# A nanobody at the surface of a YkgJ family protein

The target is a YkgJ family cysteine cluster protein from Methanofollis. Its site combines strands, loops and helical segments, with aromatic side chains among polar and charged ones.

Target sequence: MREEPFSCTLCGRCCMGSGRYIAVLKQTGPREYRCRETITRREFTARVEDRHLSLFARPSVQWTHPAACPFLRQDGVTYLCTIRASRPPFCREYRCVRMRVEKGAAAVGELRGKTGLKTKDAALLALWEGRIAHLDLQDREGRAEAARILEGAGYDPVWYVEAEDLTGTAPPS

Starting nanobody (VHH): QLQLVESGGGLVQAGGSMRLSCAASRNDNITYMGWHRQAPGKQRELVAKISDEDADYADSVKGRFTISRDNTKNTVYLQMNSLKVEDTAVYYCAAFDSTLLRVYWGQGTQVTVSS

All structures and outcomes here are computed, so they are plausible expectations that no experiment has checked. Residues are numbered sequentially along each chain, without an antibody numbering scheme.

At the start, binder L101 in CDR3 sits in a hydrophobic patch formed by target V24, Y33, F56, P70 and F71. Target W63 is surrounded by binder Y32, H36, A94, F96 and V103. Each trial makes substitutions in the current lead, initially this starting nanobody, and is judged against it.

## CDR3 and the target's aromatic residues

Trial 1, A95->W + L101->W, comes out far behind in the prediction. In the current lead, A95 only grazes target W63, while L101 occupies the hydrophobic patch. With both tryptophans, the model cannot place the binder reliably. Excess bulk is a plausible cause, but there are no new contacts to inspect.

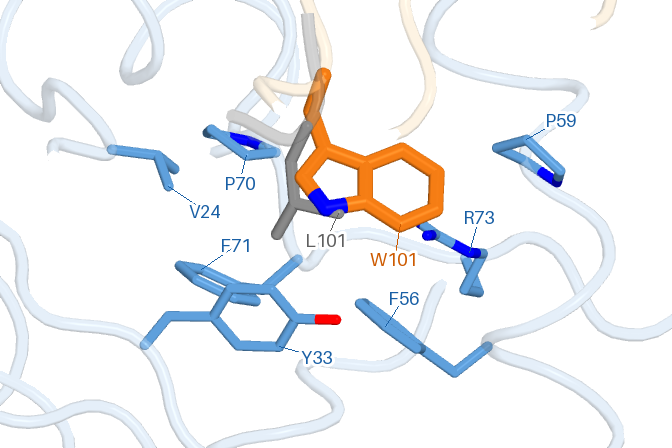
L101->W, with the old side chain in gray, the new one in orange, and target residues including Y33, F56 and F71 in blue. Only one of the repeated predictions is pictured each time, with dashes for its possible hydrogen bonds; the text follows the consensus of the predictions, so the two can differ.

In trial 2, S98->G + L101->S makes the modelled interaction much weaker. Binder S98 has only marginal contact with target Q27 and Y33, so losing the leucine's nonpolar surface is the readier explanation. However, the variant has no dependable structure, and glycine may also loosen the loop.

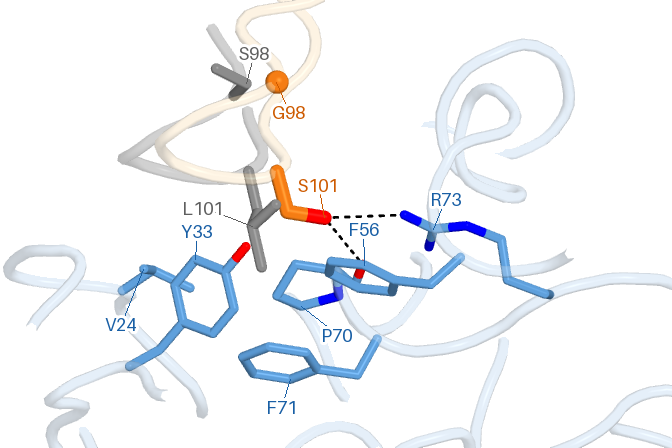
S98->G + L101->S beside target V24, Y33, F56 and F71.

Trial 3, F96->L + L101->Y, is far less likely to bind, by the model. It removes a ring that lies against target S60 and W63 and offers the patch a larger, partly polar side chain. No clear binding arrangement emerges, and either substitution could be responsible.

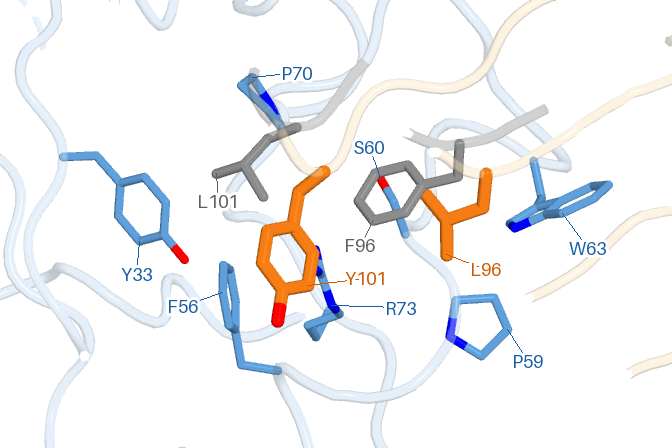
F96->L + L101->Y with target Y33, F56, S60 and W63.

With A94->Y in trial 4, the design falls far behind in the prediction. The small alanine at the base of CDR3 rests against target W63. A tyrosine probably crowds that space, though the variant's placement is too uncertain to show it.

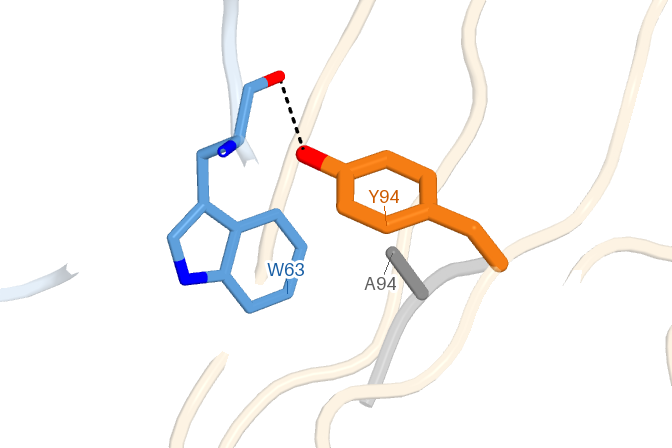
A94->Y next to target W63.

Trial 5 makes L101->W alone, and the modelled interaction gets much weaker. The leucine's fit in the patch gives way to an unresolved interface. This substitution is therefore enough to produce a loss like that of trial 1, suggesting that an indole is too large or the wrong shape, hydrophobic as it is.

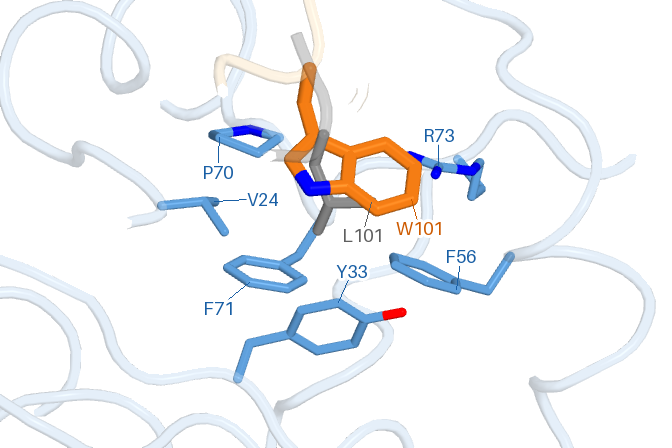
L101->W among target V24, Y33, F56, P70 and F71.

## CDR3 from the target strand to Q62

Trial 6, L100->V + V103->H, is less likely to bind, by the model. Binder position 100 stays at the fringe of target V24 and L25. H103 still lies against target Q62 and W63, but a different hydrogen bond to Q62 replaces the one from the valine's backbone. Binder T99 gains a backbone hydrogen bond with target Q27, while binder F96 loses its packing against S60 and W63. The new polar contacts apparently do not repay the losses.

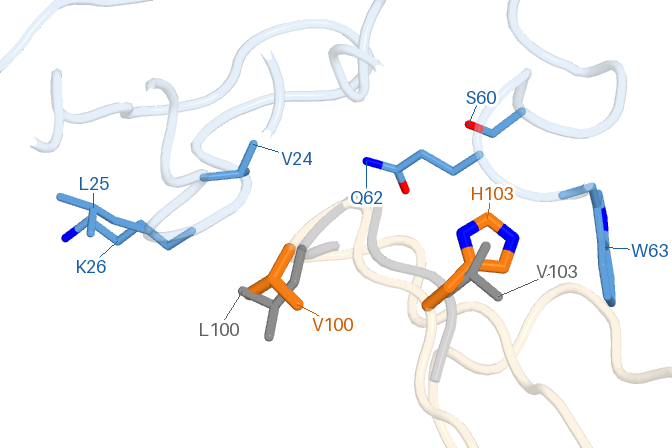
L100->V + V103->H with target V24, L25, Q62 and W63.

F96->N + L101->F, trial 7, lands far behind in the prediction. A small amide replaces the ring beside target W63, and the model finds no convincing complex. Every aromatic tried at binder position 101 has now accompanied a large loss, although only tryptophan has been tested alone.

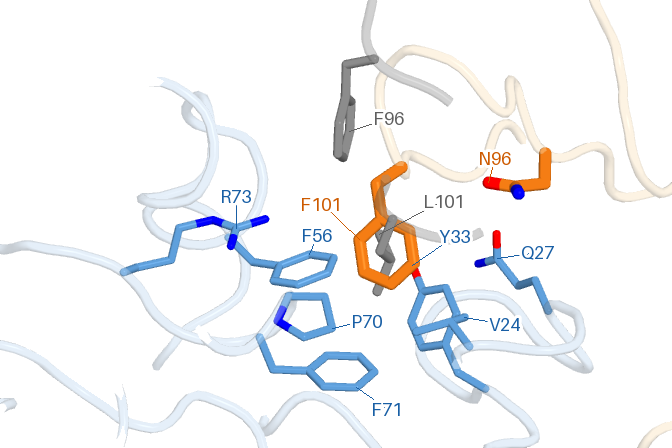
F96->N + L101->F near target V24, Y33, F56 and F71.

In trial 8, R102->N + V103->N greatly weakens the modelled interaction. Binder R102 only brushes target Q62, whereas V103 contacts both Q62 and W63. The variant cannot be positioned with confidence, but the old contacts point to the valine as the costlier loss.

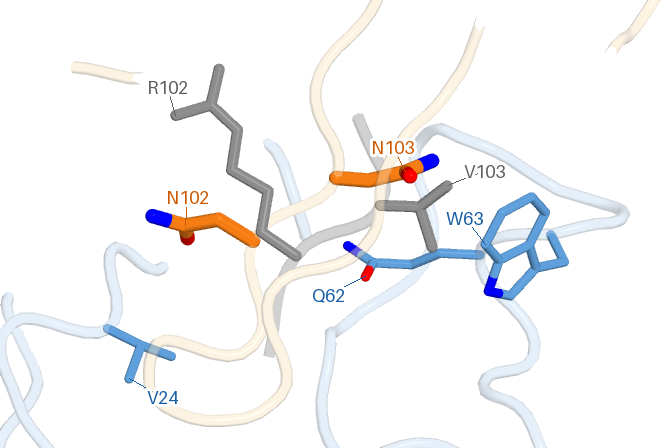
R102->N + V103->N beside target V24, Q62 and W63.

The model rates trial 9, L100->Q + V103->E, far less likely to bind. Two nonpolar side chains become polar, and no trustworthy interface remains. Burying a carboxylate against target W63 should be costly, though this pair does not isolate that effect.

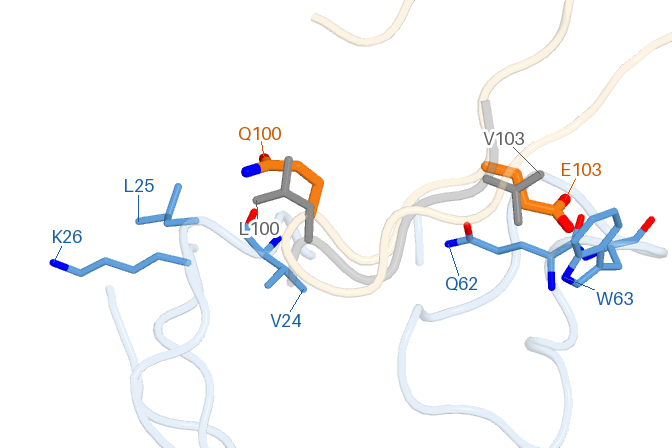
L100->Q + V103->E laid onto the earlier design's pose, with target V24, L25, K26, Q62 and W63.

Trial 10, L100->G, comes out behind in the prediction. The leucine skims target V24, L25 and K26, and glycine keeps only a trace of contact with V24. Binder F96 also leaves target S60, and binder V103 loses its backbone hydrogen bond to Q62. A residue with little direct contact may still help hold a loop in shape.

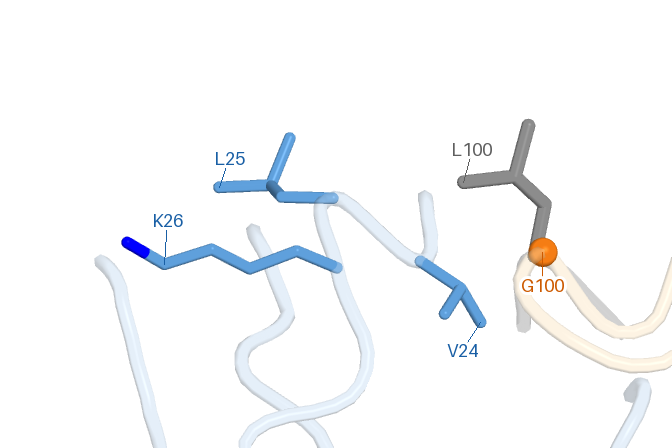
L100->G alongside target V24, L25 and K26.

With V103->N alone in trial 11, the modelled interaction is much weaker. The valine's contacts with target Q62 and W63 have no reliable counterpart, because the binder's position is unsettled. Asparagine is close to valine in size, so polarity is the likely problem, and it could account for trial 8 too.

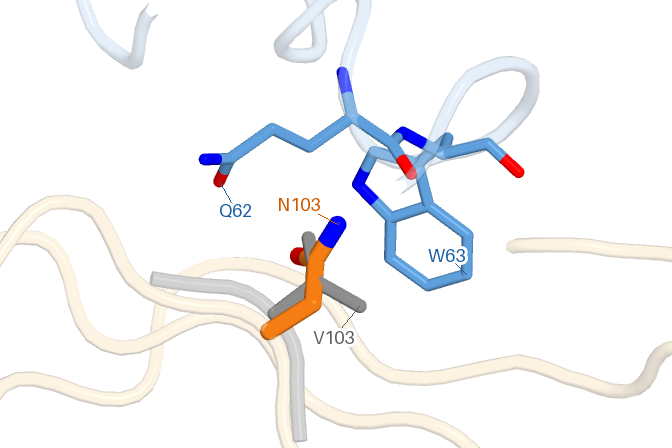
V103->N facing target Q62 and W63.

Trial 12, V103->L, comes out ahead in the prediction and becomes the current lead. Leucine keeps contact with target W63 but gives up Q62, including the hydrogen bond. Binder framework residue L46 now reaches W63, and D54 in CDR2 forms a salt bridge with target R58. Binder K49 leaves target P59 and lies near the like charge of R58, while binder F96 shifts from S60 and W63 to P59 and Q62. The longer nonpolar side chain seems to allow a better overall seating.

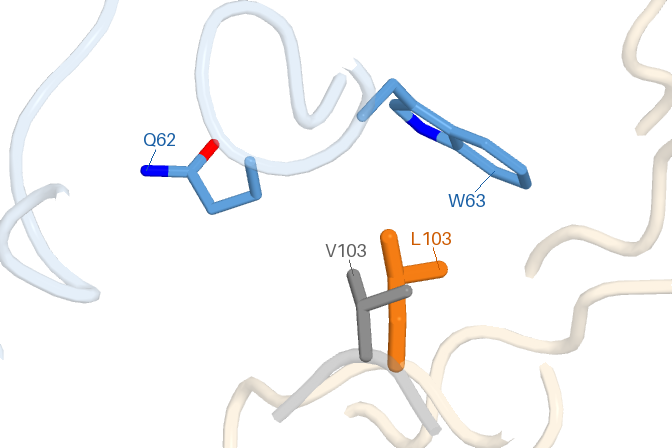
V103->L facing target Q62 and W63.

## Around target R58, P59 and W63

In trial 13, F96->L + S98->G weakens the modelled interaction relative to the new lead. L96 retains target P59 but loses Q62. G98 lacks the serine's backbone hydrogen bond to target Y33, and binder T99 slips away from Q27. A smaller side chain and a more flexible backbone may both contribute.

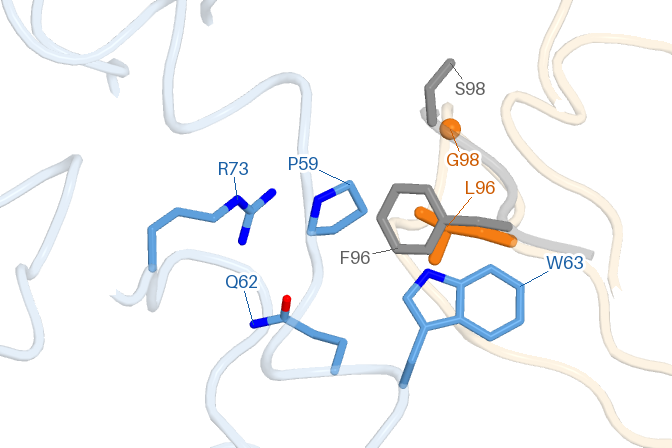
F96->L + S98->G with target P59, Q62, W63 and R73.

Trial 14, A94->M + L101->I, is less likely to bind, by the model. M94 still meets target W63 and I101 touches the same patch as leucine, so local contacts do not explain the result. Farther away, binder D54 and D56 both lose their salt bridges to target R58, perhaps because the altered shapes shift the whole nanobody.

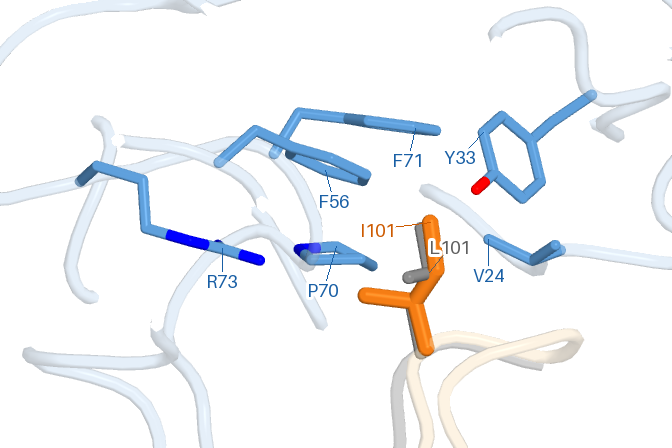
L101->I among target V24, Y33, F56, P70 and F71.

K49->A + F96->I puts trial 15 behind in the prediction. Alanine removes the like charge near target R58, but also the lysine's contact with W63, and position 96 trades target P59 and Q62 for W63. CDR3 gains contacts with target L25 and Q62 while losing its hydrogen bond to Y33. Both salt bridges to R58 disappear, which may outweigh any relief from repulsion.

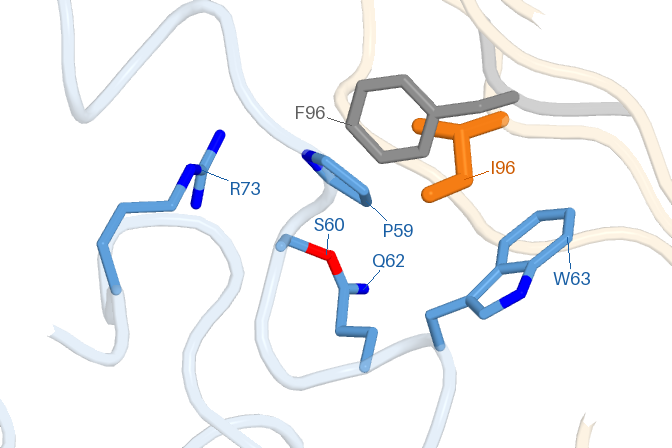
F96->I near target P59, S60, Q62 and W63.

Trial 16 makes A94->S + F96->Y, and the modelled interaction gets stronger. Both substitutions join L103 in the current lead. Serine touches target W63 more lightly than alanine does. Tyrosine keeps target P59, lets go of Q62 and adds a hydrogen bond to R73. That bond is an attractive explanation, but neither substitution is tested alone.

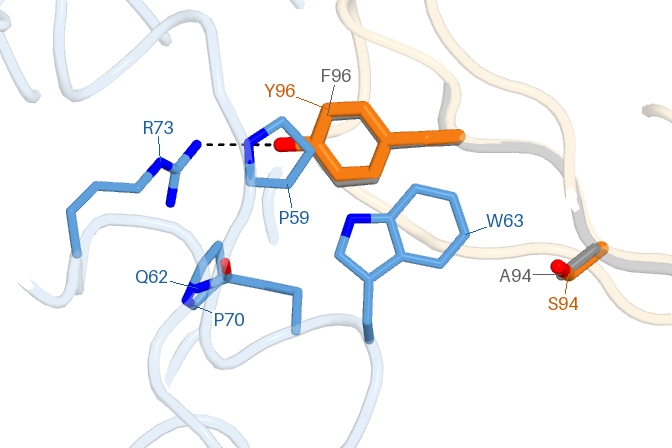
A94->S + F96->Y with target P59, Q62, W63 and R73.

By the model, K49->I + L101->M in trial 17 is far less likely to bind. I49 still contacts target W63, M101 still contacts the patch, and binder S94 and Y96 even gain packing against W63. However, binder D54 loses its salt bridge to R58, Y96 its hydrogen bond to R73, and T99 its contact with Q27. Extra packing around the tryptophan apparently cannot replace these.

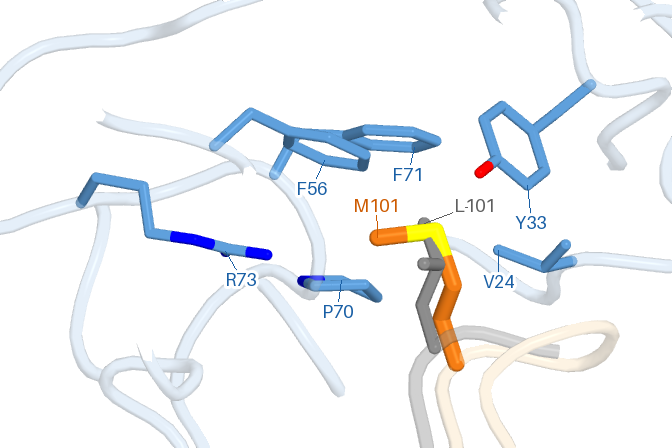
L101->M among target V24, Y33, F56, P70 and F71.

Trial 18, Y32->E + S94->N, moves ahead in the prediction, and both substitutions are kept. In CDR1, glutamate preserves the tyrosine's contacts with target P59 and W63. It also lies along R58, forms a salt bridge with it, and hydrogen bonds to W63. N94 restores closer contact with W63. The gain comes despite the loss of hydrogen bonds to target R73 and Y33 and of contact with Q27. A carboxylate suits a neighboring arginine and indole, although the credit belongs to the pair.

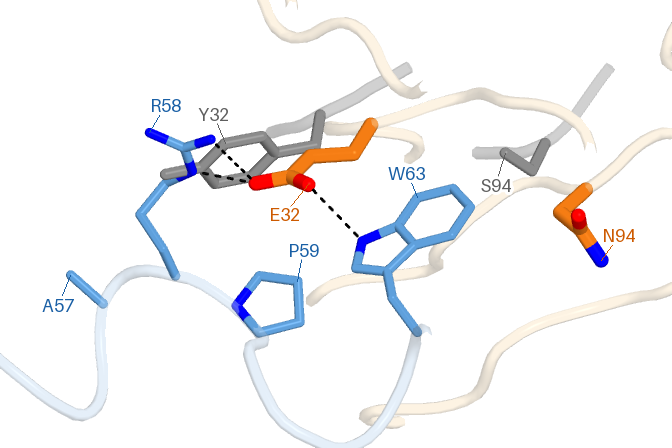
Y32->E + S94->N beside target A57, R58, P59 and W63.

## The interface as a whole

The best design of the series carries Y32->E + A94->N + F96->Y + V103->L. It comes out far ahead of the start in the prediction, and its interface is modelled with confidence.

Final sequence: QLQLVESGGGLVQAGGSMRLSCAASRNDNITEMGWHRQAPGKQRELVAKISDEDADYADSVKGRFTISRDNTKNTVYLQMNSLKVEDTAVYYCNAYDSTLLRLYWGQGTQVTVSS

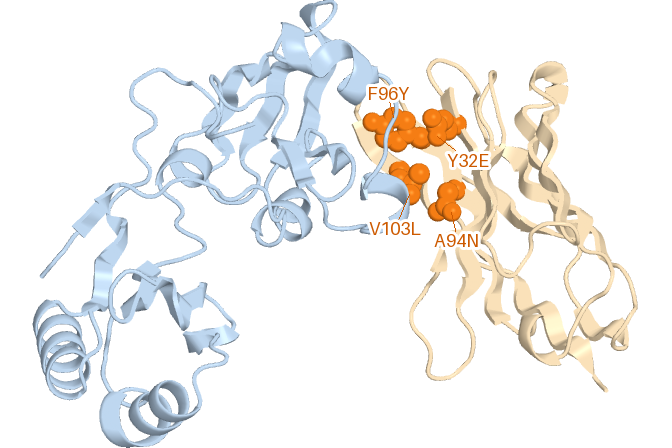
The whole final complex, with the target in pale blue, the binder in pale orange, and side chains that differ from the start as orange spheres.

The predictions favor leucine at binder position 101, set into the patch of target V24, Y33, F56, P70 and F71. Every variant that replaces it falls behind, even with isoleucine or methionine, though most carry a second substitution.

They also favor enclosing target W63 with binder H36, L46, K49, a modest side chain such as asparagine at 94, and leucine at 103. H36 adds a hydrogen bond to that tryptophan's backbone. Nearby, an aromatic ring at binder position 96 covers target P59, and framework W105 rests against target P66. Target R58 is best matched by acidic side chains at binder positions 32 and 54.

The choices to avoid, by the model, are a large ring at binder position 94 or 101, a polar or charged residue at 103, glycine at 100, and combinations that gain local packing at the expense of the salt bridges to target R58.